# Design review of a minibinder against a putative DNA-binding transcriptional regulator

The target was a putative DNA-binding transcriptional regulator from Planctomycetota.

Target sequence: MPPSDGTASDGTASDGTASDGTADARTRLLMAAGAVFASRGFNRATVREICGEANVNIASVGYYFGDKLGLYREVIETVRRSREHAFPVPEHSGDEPRYDLFRLVNTLLSRILAKDDGGWETELFLREMQNPTSVFRELVNEFFRPLFDRIRNAVEAIIGQPVPQHVIDQLALSAVGQCLYYRVSSGVVHLLIPADQREQHYDVSSLSHHITAVILASADQAALLKHKRKLTELIESHATSIHDKP

Starting binder sequence: MTPSEAQYAENREYLRFLQRLLRVARAMERKLARTGAPRLRQRRAARFRRWAERNLANFLARHPEFLGQ

In silico complex, binder last:
Amino acid sequence: MPPSDGTASDGTASDGTASDGTADARTRLLMAAGAVFASRGFNRATVREICGEANVNIASVGYYFGDKLGLYREVIETVRRSREHAFPVPEHSGDEPRYDLFRLVNTLLSRILAKDDGGWETELFLREMQNPTSVFRELVNEFFRPLFDRIRNAVEAIIGQPVPQHVIDQLALSAVGQCLYYRVSSGVVHLLIPADQREQHYDVSSLSHHITAVILASADQAALLKHKRKLTELIESHATSIHDKP
Amino acid sequence: MTPSEAQYAENREYLRFLQRLLRVARAMERKLARTGAPRLRQRRAARFRRWAERNLANFLARHPEFLGQ
């Protein structure tokens, strides 16, 4: 007899299907949908293919998820939960916003760059970025916004004085934008930066340290304003010079 | 320090979800191999099973209070 792998509990023996039938069928749909959506994208994926992949009745999507978009939403939610449990939002330090910022940046970058040996999370995420659905807005509001708000609060505490809201927001978005760059433009980084440098300086910890240090330096309002004034003078000087040239 | 009752309950629910995912992923992978499904379907099933294994392993590493459950 081949090794017992539980297949001896065929359909007549209810290999856990009958006792957990609803949960198992819903789970098979969710799993199959993740694979099909990752492979085909939302628009080209069909309920028929997903149900065939899951070995369930075609009516099951309507029953468990409402429609194809509802099923897709639950697939994205599964990815979201996976990343949140792997890289939870860190607790407040209580009294050190610079350390809070580092941990928050590290969390964001880890979530963005998480390796996925299964491959389907990455394929699914890339497809959603290329052709956003209404689920993208939910993902931003439910997954990214809480982390962004924590980064904003840390930046505000680091500045430590009243400033216009856009100063805080633009610094926080600078941190986010640097993190996103390494995902969105990884091909560019691979072409511009030798592999040995990437191995030494472009790991999540090294990049988190760098990004955080840049934000810390930029949070110094006196230095920032001095640089902005000097830059304005340089731009105006060269604009006048350009106009004077034949 | 033990987690609050609400957080422990949420984590236990997630553990049950991960265990179900892995059980279903393994069963599907075995079925597709047994029935000679197209190679693409078999590769997808294997990727998902590895994903489920990694998620469960990572969760238990962060929540050793659930080891053996």

All structures and binding outcomes described here were predicted by computation, and none was measured.

## Trial 1: R47N

Binder R47, on helix 2, lay against target G118 and hydrogen-bonded to its backbone. Our model suggested that R47N enhanced recognition of the target relative to the starting design. The asparagine lost that hydrogen bond but rested against both D117 and G118, so a compact polar side chain may have fitted this target loop better. The variant became the reference.

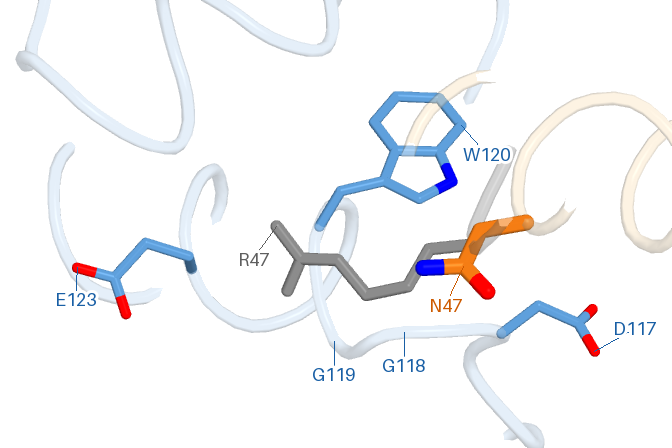
R47N, with the old side chain in gray, the new one in orange, and target D117, G118, G119, W120 and E123 in blue. Throughout, dashed lines are the polar contacts of just the one model drawn; the discussion ignores those that don't recur across predictions.

## Trial 2: A25S

Binder A25, on helix 1, touched target M31. The A25S variant's affinity was estimated to be higher than that of the reference. Serine kept the same contact, while binder F59 left target H85 and binder R54 approached the like-charged target K115. These changes did not explain the gain. A25S joined R47N in the reference.

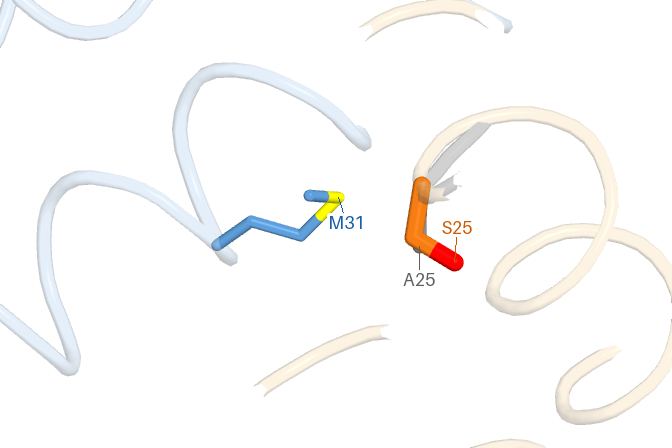
A25S beside target M31.

## Trial 3: V24I

Binder V24, on helix 1, sat among target D24, T27, R28 and M31. Applied to the reference, V24I was predicted to be detrimental to binding and was dropped. Isoleucine reached the same residues, but among other shifts, binder M28 lost target R28 and binder W51 lost target T78. The extra bulk may have disturbed a close fit.

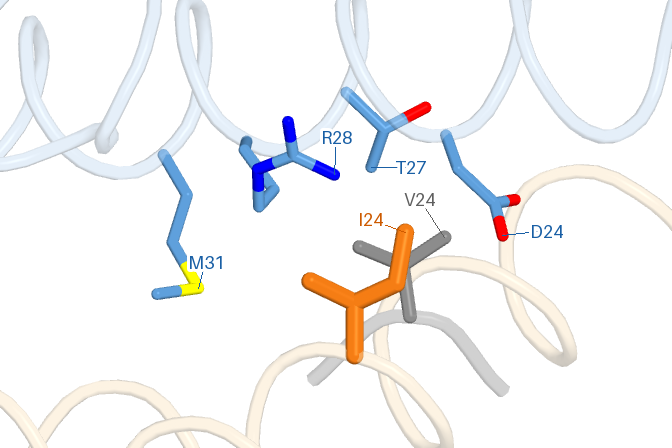
V24I among target D24, T27, R28 and M31.

## Trial 4: E13D

Binder E13, on helix 1, formed a salt bridge with target R81. In the prediction, the E13D variant looked like neither a better nor a worse binder than the reference, which stood. The shorter aspartate scarcely reached R81. Binder E10 also paired with that arginine, which perhaps made the loss tolerable.

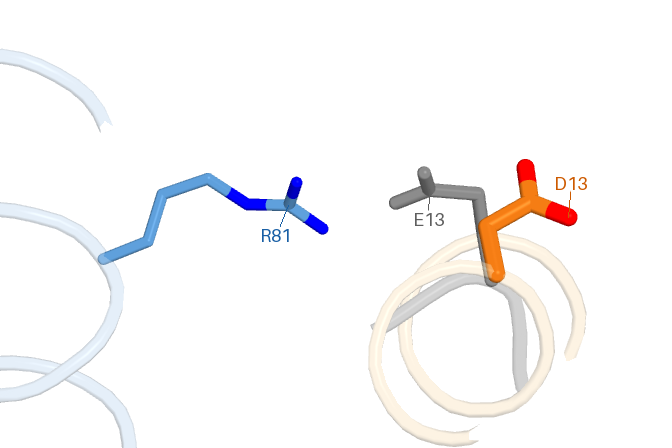
E13D beside target R81.

## Trial 5: M28Q

Binder M28, on helix 1, leaned against target R28. Under M28Q, predicted binding was essentially unaffected, and the reference was retained. Glutamine only grazed target R28 and E53, while binder R20 and F59 picked up target A23 and H85, respectively. The methionine contact was apparently either minor or readily offset.

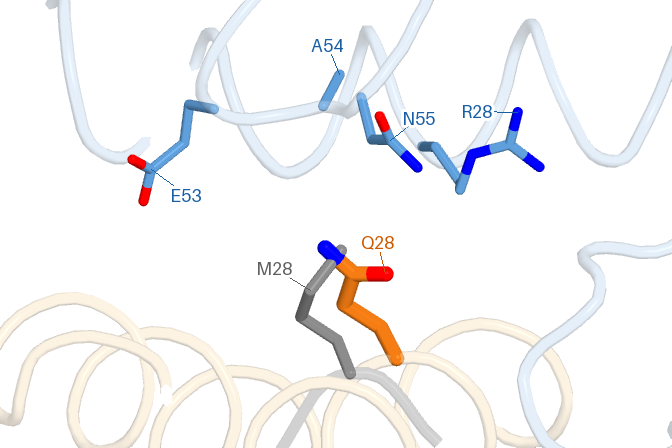
M28Q with target R28, E53, A54 and N55.

## Trial 6: R41T

Binder R41, on helix 2, held target E53 through packing, a salt bridge and a hydrogen bond to its backbone. Our model suggested that R41T hindered recognition of the target, so the reference kept arginine. Threonine made only marginal contact with E53, probably because it lacked both the reach and the positive charge.

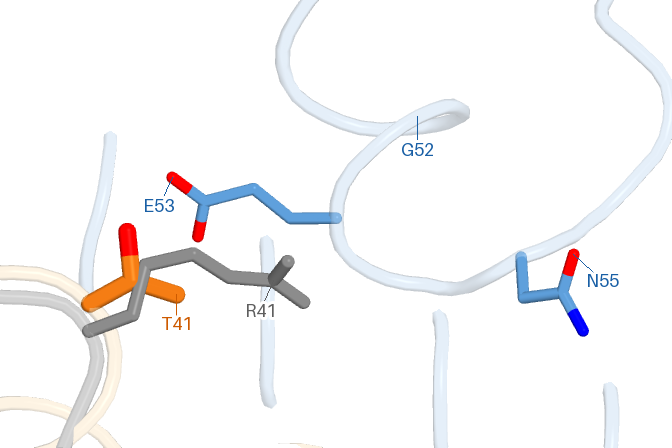
R41T with target G52, E53 and N55.

## Trial 7: R54T

Binder R54, on helix 2, formed a salt bridge with target D117 but also lay against the positively charged target K115. The R54T variant's affinity was estimated to be close to that of the reference, and it was not adopted. Threonine hardly touched D117. Removing an attraction and a repulsion together may have left little net change.

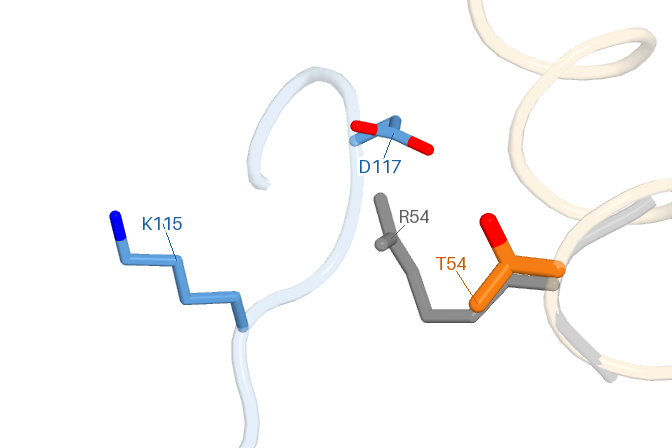
R54T near target K115 and D117.

## Trial 8: W51L

Binder W51, on helix 2, nestled against target T78, S82, W120 and E121, and hydrogen-bonded to E121. Applied to the reference, W51L was predicted to be strongly detrimental to binding and was discarded. Leucine touched target D116, W120 and E121 but lost T78, S82 and the hydrogen bond. Binder R44 also lost its bond to target S39. The site seemed to need the breadth and hydrogen-bond donor of the indole ring.

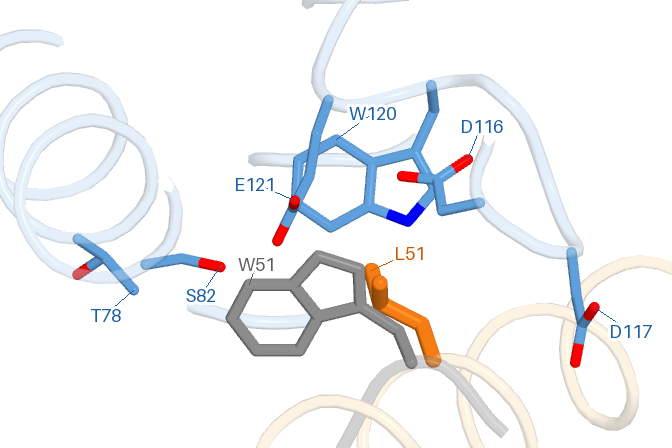
W51L among target T78, S82, D116, D117, W120 and E121.

## Trial 9: R44E

Binder R44, on helix 2, touched target A35, hydrogen-bonded to target S39 and formed a salt bridge with target E53. As modelled, the R44E variant looked like a far worse binder than the reference and was set aside. It could not be placed reliably on the target, so its contacts were unknown. Repulsion between the new glutamate and E53 was a plausible cause.

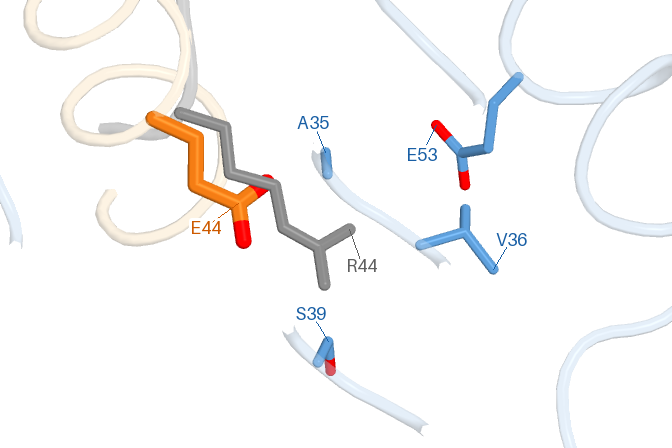
R44E with target A35, V36, S39 and E53.

## Trial 10: E10D

Binder E10, on helix 1, made a salt bridge with target R81 and a hydrogen bond with target H85. Under E10D, computed binding was worse, and the reference stood. Aspartate kept the salt bridge but lost the hydrogen bond, and binder E13 lost its own bridge to R81. Glutamate's extra length probably supported this polar network.

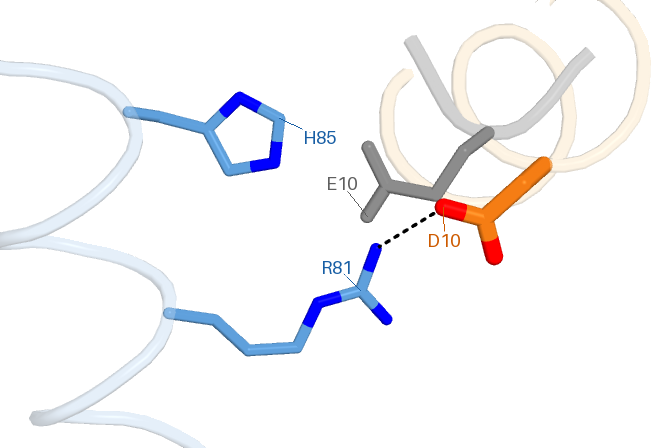
E10D beside target R81 and H85.

## Trial 11: F48V

Binder F48, on helix 2, contacted target M31 and W120. Our model suggested that F48V did not appreciably affect recognition of the target, and the reference kept phenylalanine. Valine retained only M31. New contacts elsewhere, including binder L21 with target T27 and binder M28 with target M31, may have compensated for the missing ring.

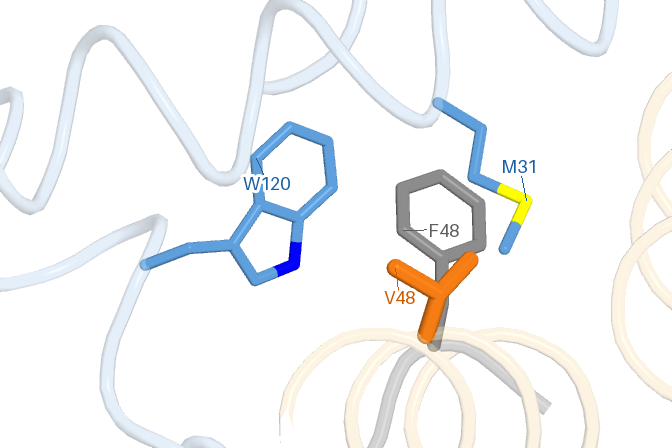
F48V with target M31 and W120.

## Trial 12: M28R

Binder M28, on helix 1, still rested on target R28. The M28R variant's affinity was estimated to be much lower than that of the reference, and it was dropped. The new arginine formed a salt bridge with target E53 and hydrogen-bonded to its backbone, while binder R41 lost its packing and backbone bond there. Binder E13 also lost its bridge to target R81. Since glutamine had been tolerated, competition with R41 was a likelier cause than the loss of methionine.

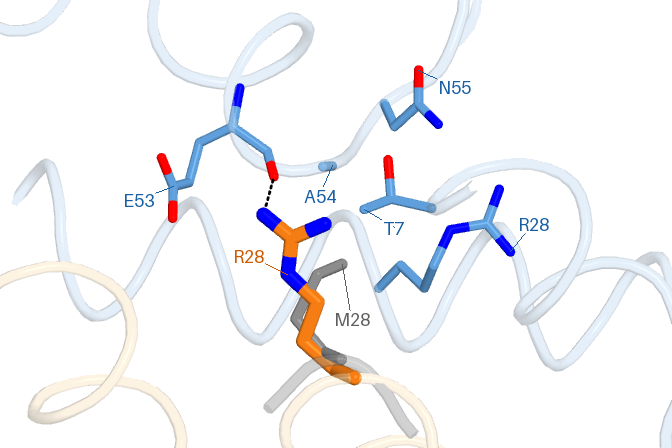
M28R with target T7, R28, E53, A54 and N55.

## Trial 13: R62V

Binder R62, on helix 2, lay against target P88. Applied to the reference, R62V was predicted to be detrimental to binding and was not kept. Valine merely brushed target H85, A86 and P88, and binder W51 lost target S82. The short, branched side chain probably could not span the gap to the proline.

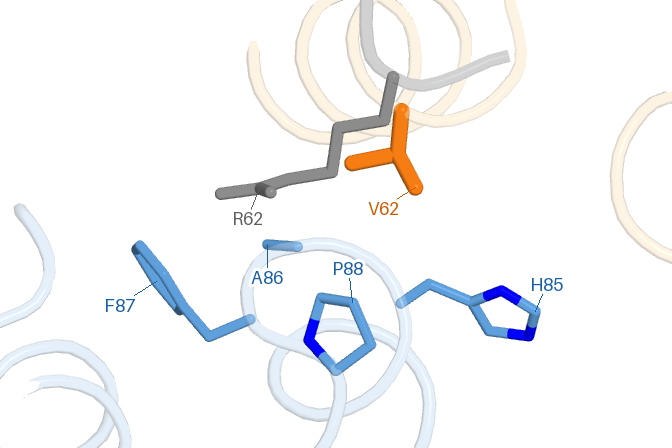
R62V near target H85, A86, F87 and P88.

## Trial 14: L21F

Binder L21, on helix 1, contacted target M31. In the prediction, the L21F variant looked like a better binder than the reference. Phenylalanine stayed on M31, binder F48 gained target A35, and binder R54 exchanged its charge repulsion with target K115 for a hydrogen bond to that residue's backbone. The larger ring may have improved the overall seating, although binder N55 lost its bond to target S82. L21F was carried into the reference.

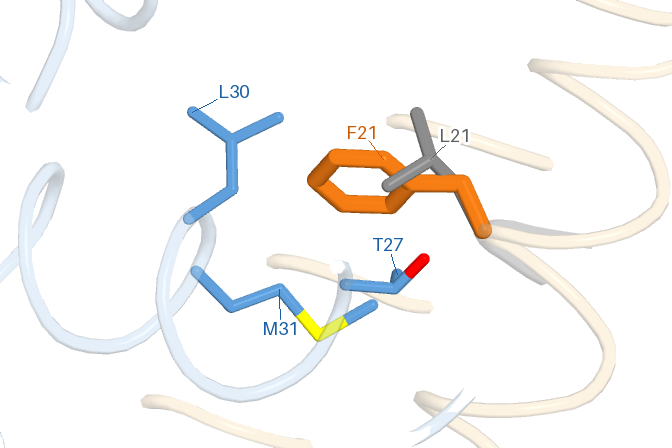
L21F beside target T27, L30 and M31.

## Trial 15: V24K

Binder V24, on helix 1, remained against target D24, T27, R28 and M31. Under V24K, predicted binding was far worse than for the reference, which was retained. Lysine kept D24 and T27 but lost M31 and brought its positive charge near R28. Binder N47 also lost target G118. Together with V24I, this suggested a site intolerant of larger side chains, with repulsion adding to the cost.

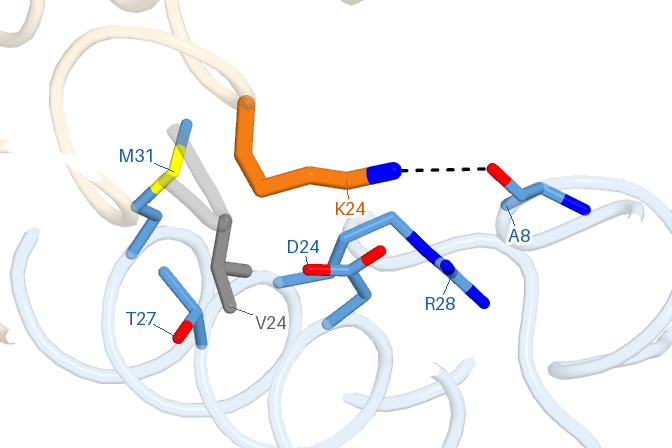
V24K with target A8, D24, T27, R28 and M31.

## The best design

The best design combined the replacements R47N, A25S and L21F. It was predicted to bind far better than the starting design, and its interface was modelled with confidence.

Final binder sequence: MTPSEAQYAENREYLRFLQRFLRVSRAMERKLARTGAPRLRQRRAANFRRWAERNLANFLARHPEFLGQ

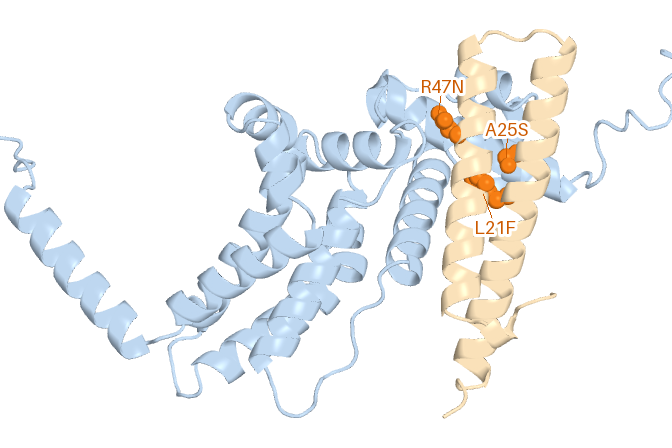
The final complex, with the target in pale blue, the binder in pale orange and the side chains that differ from the start as orange spheres.

## What the predictions favored

On binder helix 2, the predictions depended most on W51, spanning target T78, S82, W120 and E121, and on R44, facing target S39 and E53. They also favored long arginines at binder positions 41 and 62, reaching target E53 and P88, but a compact asparagine at 47.

On helix 1, they favored an aromatic F21, a small hydrophobic V24 and a serine at 25 around target M31, with glutamate at binder position 10 facing target R81. Binder positions 13, 28, 48 and 54 each tolerated a smaller or more polar replacement, tested singly.

The changes to avoid, by these predictions, were added bulk or positive charge at binder position 24, arginine at 28, negative charge at 44, and shorter side chains at 10, 41, 51 and 62.